# Minibinder mutations against a Moraxella VRR-NUC domain-containing protein

The target is a VRR-NUC domain-containing protein from Moraxella.

Target sequence: MKHQEDSEQMAIIKWAKWQKHGDGKLSDYLHHSPNGGKRHIATAKRFKAMGTLAGFPDLFLFIPKGGYHGLFVELKVKGGRTNDNQKTMIERLIKQGYMAVVCFGADDAIQAIKNYIGMGA

Starting binder sequence: MAKEILALIKAGKSLDEILALFKKDKGSFAKLLIEAMELLKKEKGSKESVADFVKKKESKEAMILNALFTRLAIESDDKEEKESYRKFLYQ

Modelled complex:
Amino acid sequence: MKHQEDSEQMAIIKWAKWQKHGDGKLSDYLHHSPNGGKRHIATAKRFKAMGTLAGFPDLFLFIPKGGYHGLFVELKVKGGRTNDNQKTMIERLIKQGYMAVVCFGADDAIQAIKNYIGMGA
Amino acid sequence: MAKEILALIKAGKSLDEILALFKKDKGSFAKLLIEAMELLKKEKGSKESVADFVKKKESKEAMILNALFTRLAIESDDKEEKESYRKFLYQ
């Protein structure tokens, strides 16, 4: 059971719900990809057949800033390592004009989101 | 030259624009990027290693420098250079 990573992710979403963006909240533009959860082998095979990509980042902020199409965040807890699938995906995203970062814990991710939003139009 | 890279980032120049200015010598550009990271680290008053500083994304400039270094790793033709750049990024 990986309560620590889930708790960090929930903290990011709670913070985002208090941040104004346009007529709504930042959380309206911050999507969690559920491909980081533990799955039964049969369910994992089905998701892969449906196009789920290994190493896809945990969070996607679909707000363009600073000439980037959006921000992807790969969330890690204490001492977490970035595997080859995750590195490949980050590289693809950056080449396609997205910002993509690895963050260690909720505070790191929140700071990265704040800095990304500060990149101007 | 490292100050110039930071100035271009702060002026909002794209990754492609910055890469085009320095692409002729990728080894020298890698050194300039590390120097720019050191300058930014000093500017922000950080006592961390340069690698740890840019990993924390403590400023938009650090995030952009990290992305520039990632683009350098993607575009490197030399296998040993590419692996050393990836090691710096993900150590």

All structures and binding changes here are computational predictions, not measurements.

1. E58N changes a binder loop residue that grazes target Q111 and N115. The mutant should bind the target more avidly than the starting design, and is carried forward. N58 only brushes target N115, and binder K57 leaves target A112, so the contacts do not explain the gain.

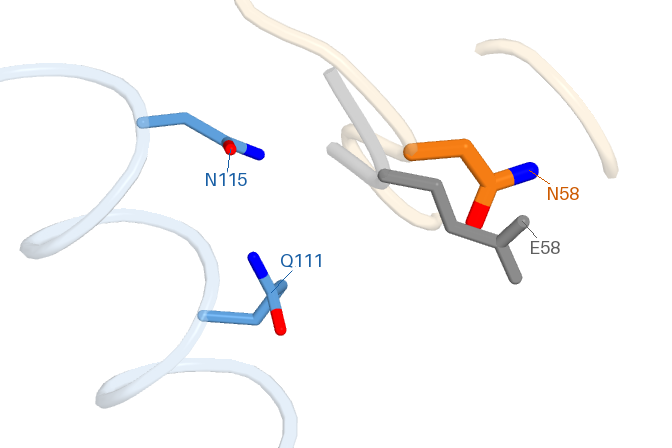
E58N beside target Q111 and N115, with the old side chain gray, the new one orange and target residues blue. In every panel, a dashed line is a polar contact in that particular model; a bond that most other predictions lack is treated as absent in the text.

2. R71F and I74W change binder helix 5, where R71 rests on target I94, and I74 on target E91 and K95. Predicted affinity, with the best design so far as reference, is roughly maintained, and neither mutation is kept. F71 lies against target K95, W74 adds target R92, and salt bridges to target E91 and K95 appear elsewhere, without evident net benefit.

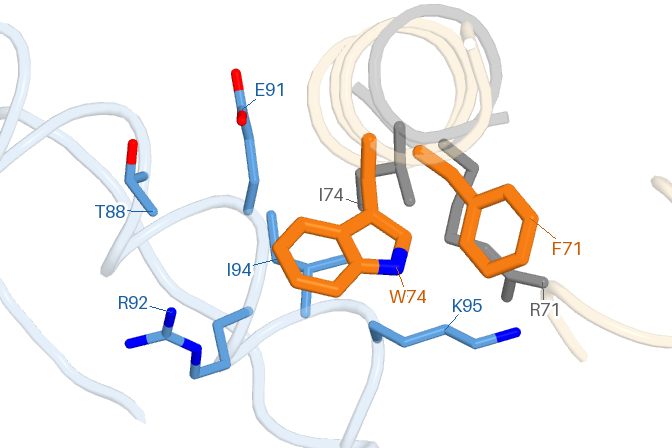
R71F and I74W with target E91, R92, I94 and K95.

3. K82I replaces a binder helix 6 lysine that has no stable target contact in this design. With the best design so far as the baseline, it lowers predicted affinity. The isoleucine finds no partner either, leaving the cause unclear.

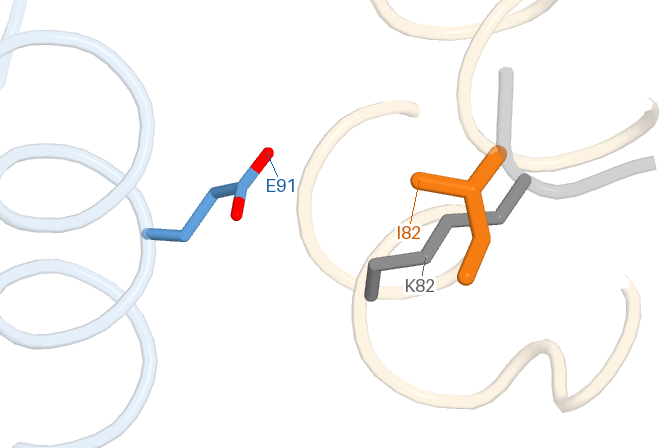
K82I with target E91.

4. M63R alters a binder helix 5 methionine nestled against target M99, A112, N115 and M119. Introduce it and what you get is a large decline in predicted binding. The binder can no longer be placed reliably, probably because this mostly nonpolar patch accommodates a charge poorly.

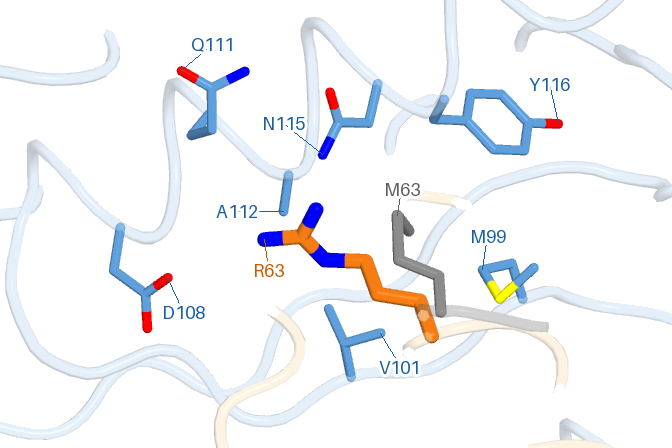
M63R with target M99, V101, A112 and N115.

5. K60R and K82F come together. K60, in binder helix 5, touches target N115 and M119 and hydrogen-bonds to the target G118 backbone, while K82 has no regular partner. In the prediction, the pair seems to hurt binding badly. No dependable bound arrangement emerges, and neither mutation can be singled out.

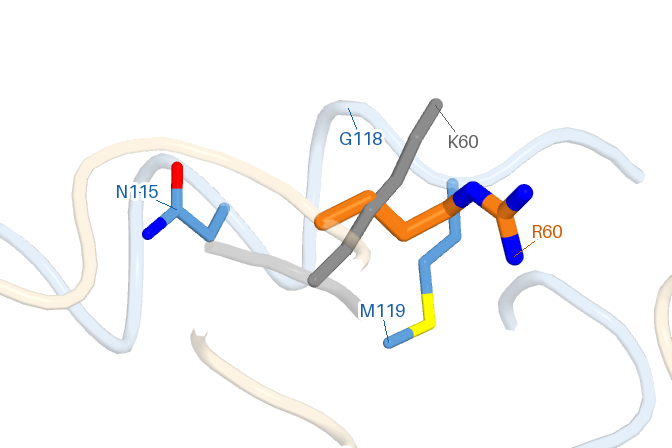
K60R with target N115, G118 and M119.

6. K60Y puts an aromatic ring where the same lysine meets target N115, G118 and M119. The mutant should bind far less avidly than the best design so far. Y60 only skims the target, without the hydrogen bond, and binder M63 and I64 lose target M119. The bulky ring may disturb its neighbors' fit.

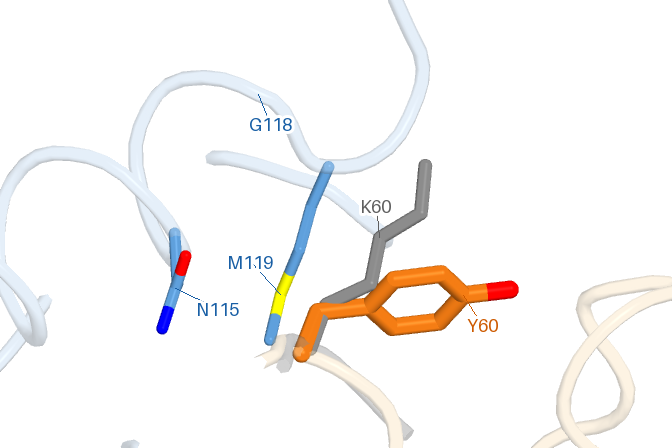
K60Y with target N115, G118 and M119.

7. N66R changes a binder helix 5 residue with no consistent target contact. Predicted affinity increases over the best design so far, and the mutation is kept. R66 has no lasting contact either, so the effect is presumably indirect. Binder K55, N58 and M63 pick up target F104, A112 and V101 respectively, while binder K57 loses packing and hydrogen bonds.

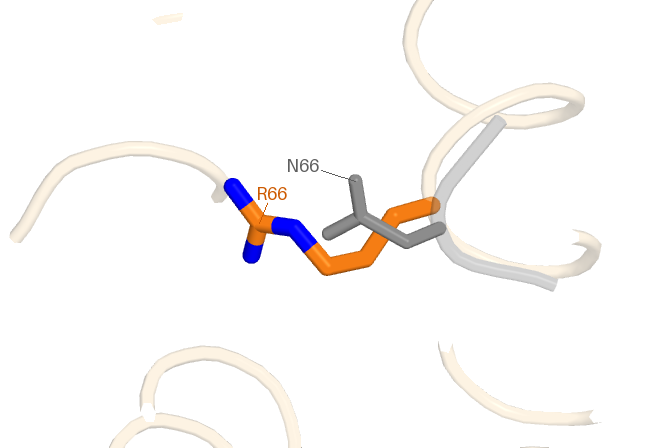
N66R, with no target residue near enough to draw.

8. Y90R replaces a binder helix 6 tyrosine lying against target T82, K87 and I90. Against the best design so far, it sharply lowers modelled affinity. Of those partners, R90 retains only target K87, which is also positive. Charge repulsion and the loss of ring packing are the likely causes.

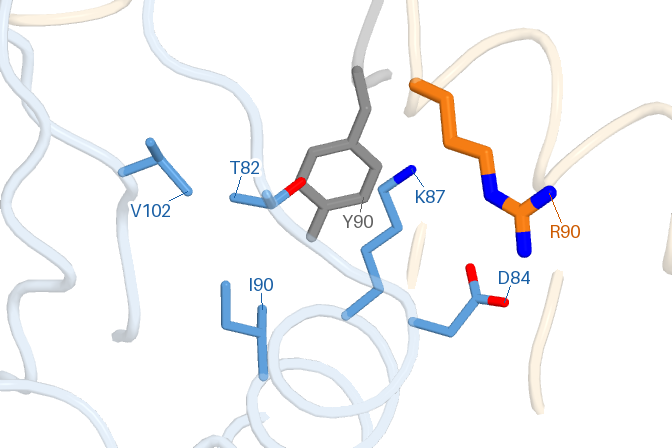
Y90R with target T82, K87 and I90.

9. A67N enlarges a binder helix 5 residue that sits on target I94 and M99. Introduce it and you get essentially no shift in predicted binding, so the alanine stays. N67 keeps both partners while the binder moves, trading contacts elsewhere in a way that may balance out.

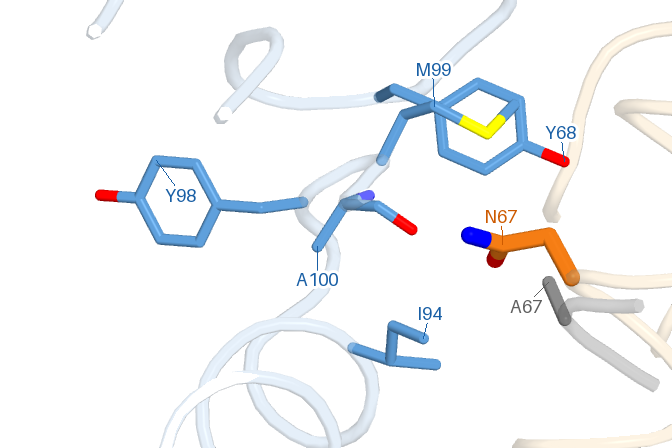
A67N with target Y68, I94 and M99.

10. R86S removes a binder helix 6 arginine that leans on target K87, hydrogen-bonds to target T88 and forms a salt bridge with target E91. As modelled, it seems to hurt binding severely. Serine appears too short to replace these interactions and merely grazes target K87. A salt bridge now present between binder K82 and target E91 is also lost.

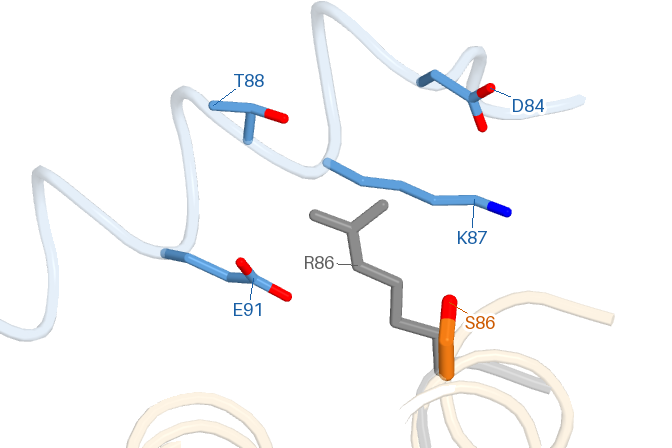
R86S with target D84, K87, T88 and E91.

11. K60Q and I74V both change binder helix 5. At this stage K60 rests only on target M119, and I74 on target E91 and K95. The mutant should bind more avidly than the best design so far, and both mutations are carried forward. V74 keeps the same partners, Q60 hydrogen-bonds to the backbone of target N115 and G118, and binder K57 regains target V101 and V102. The new hydrogen bonds plausibly help, but neither mutation is tested alone.

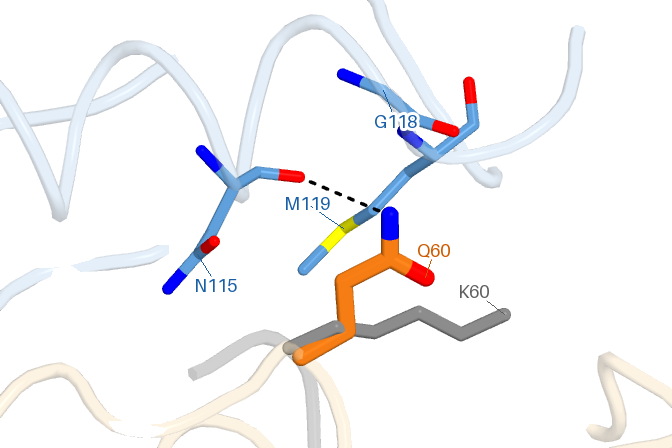
K60Q with target N115, G118 and M119.

12. K57F replaces a binder loop lysine that lies along target V101, C103, Q111 and A112, hydrogen-bonds with target V102 and N115, and pairs with the charge of target D108. Predicted affinity decreases greatly from the best design so far. The binder docks differently, and F57 finds no stable contact. A ring probably cannot substitute for lysine's flexible stem and charged tip.

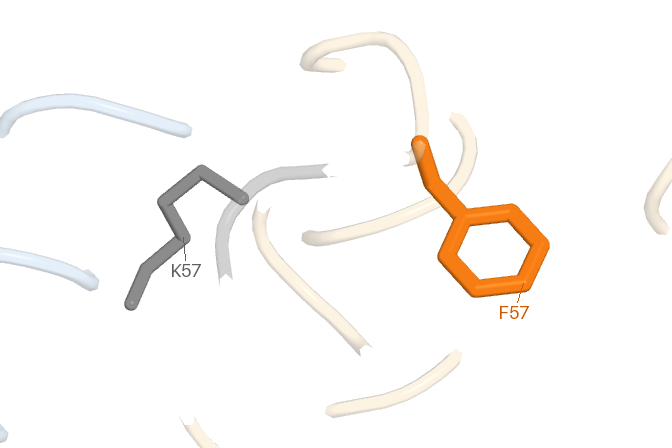
K57F, with the old binder laid onto the new pose and no target residue near enough to draw.

13. N58M and Q60E alter binder N58, which brushes target N115, and Q60, which hydrogen-bonds to the backbone of target N115 and G118. With the best design so far as the baseline, the pair lowers predicted affinity. M58 stays peripheral, while E60 keeps its packing but loses the hydrogen bonds. Glutamate cannot donate to backbone carbonyls, which may matter, though N58M could contribute.

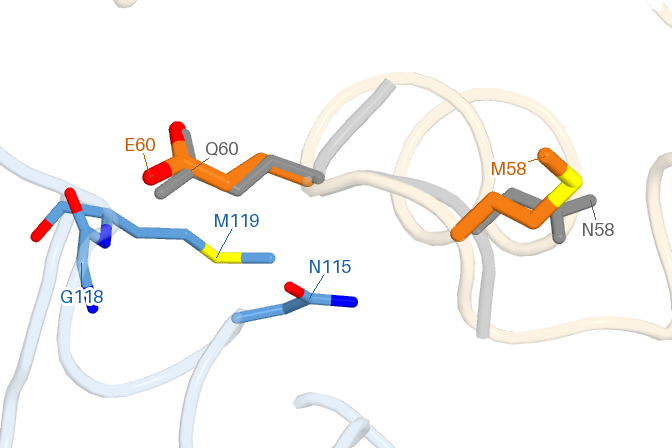
N58M and Q60E with target N115, G118 and M119.

14. R86T replaces the binder arginine that now bridges target D84 and E91 while contacting target K87 and T88. Introduce it and what you get is a decline in computed binding. T86 only skims target K87 and E91. Like serine, it presumably lacks the reach and charge this acidic pair favors.

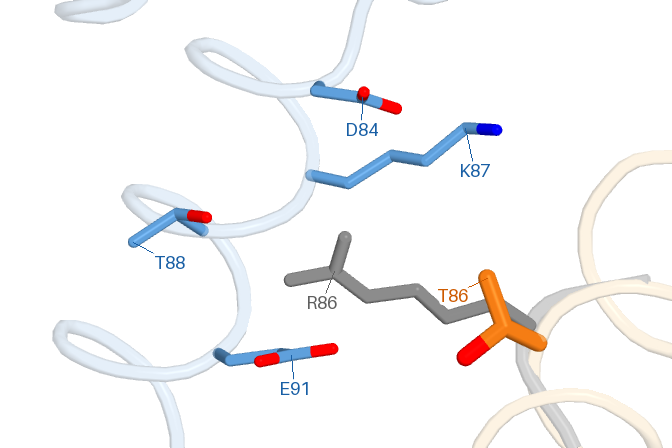
R86T with target D84, K87, T88 and E91.

15. I64Y changes a binder helix 5 residue resting on target M119. The predicted effect is that it hurts binding greatly. Y64 adds target Y68 and a hydrogen bond to the target G66 backbone, but binder K57, A67 and K82 lose target V101, I94 and E91 respectively. Fitting the larger ring seems to cost contacts across the interface.

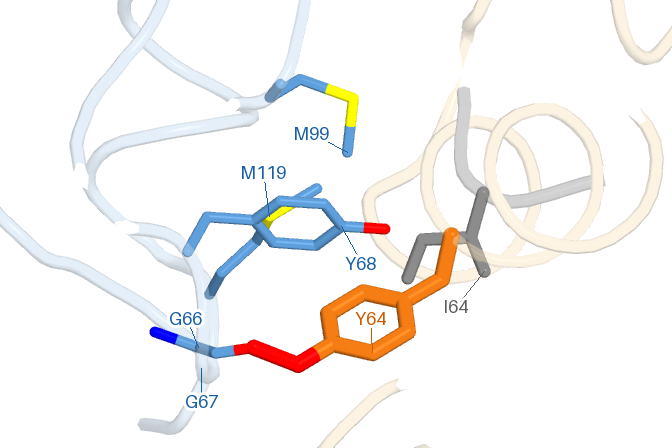
I64Y with target G66, Y68 and M119.

16. A73S adds a hydroxyl to a binder helix 5 residue in light contact with target E91. The mutant should bind about as well as the best design so far, and is not kept. S73 hydrogen-bonds to that glutamate, perhaps only replacing bonds otherwise made with water.

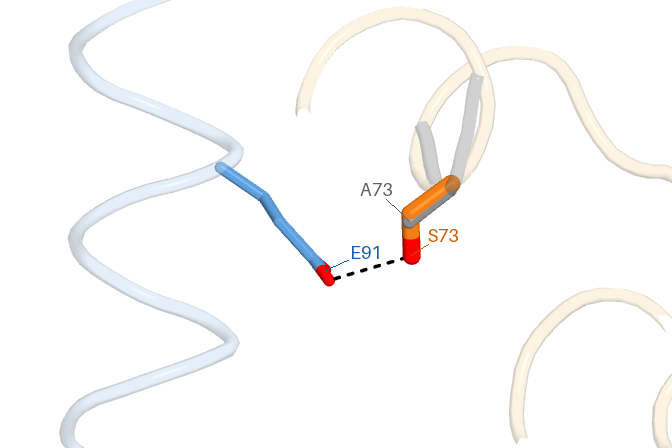
A73S with target E91.

17. Q60N and T70I change binder Q60, which engages target N115, G118 and M119, and T70, which sits on target E91 and I94. Expected affinity, with the best design so far as reference, decreases steeply. I70 keeps the same partners, N60 misses the backbone hydrogen bonds, and binder K82 and R86 lose salt bridges to target E91 and D84 respectively. Asparagine may be too short, but the two effects cannot be separated.

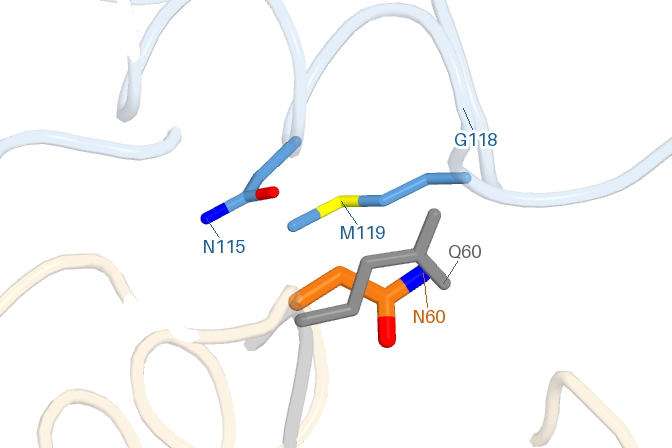
Q60N with target N115, G118 and M119.

18. M63F and R71Q replace binder M63, set against target M99, A112 and N115, and R71, which lies on target I94. Relative to the best design so far, they lower predicted affinity by a wide margin. F63 adds target Y116, Q71 makes only glancing contact, and the binder shifts, losing packing at K57, Q60 and A67. The rigid ring may act as a wedge, although R71Q could share responsibility.

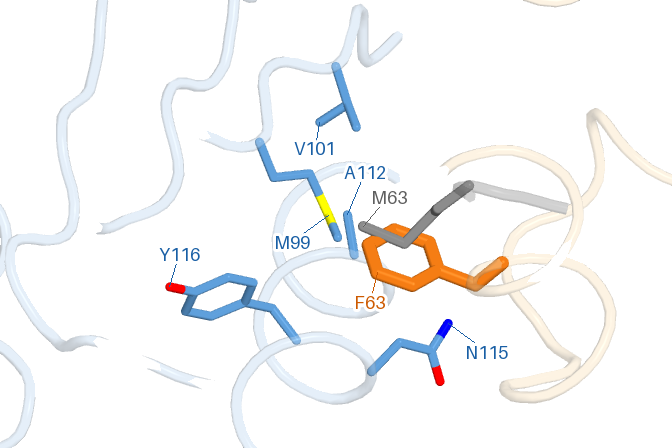
M63F with target M99, A112, N115 and Y116.

The best design overall is mutant 11, which carries E58N, K60Q, N66R and I74V. It is predicted to bind far better than the starting design, with a confidently modelled interface.

Final binder sequence: MAKEILALIKAGKSLDEILALFKKDKGSFAKLLIEAMELLKKEKGSKESVADFVKKKNSQEAMILRALFTRLAVESDDKEEKESYRKFLYQ

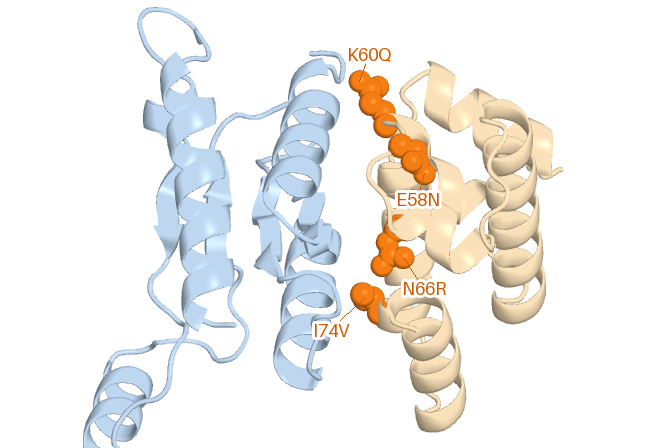
The final complex, with the target pale blue, the binder pale orange and side chains that differ from the start as orange spheres.

The predictions favor a binder whose helix 5 lays modestly sized side chains, M63, I64, A67 and T70, across target I94, M99, A112 and M119. Around this patch they favor lysine at binder position 57 for target V102 and D108, and a long hydrogen-bond donor such as glutamine at 60 for the backbone of target N115 and G118. In binder helix 6, arginine at 86 suits target D84 and E91, and tyrosine at 90 suits target T82 and K87. Binder N58 and R66 are also favored, for less evident reasons, while positions 67, 73 and 74 tolerate some variation.

The predictions disfavor arginine at binder positions 63 and 90, aromatic rings at 57, 60 and 64, short side chains at 86, and isoleucine in place of K82. An added contact is not enough in itself, especially when it displaces existing ones.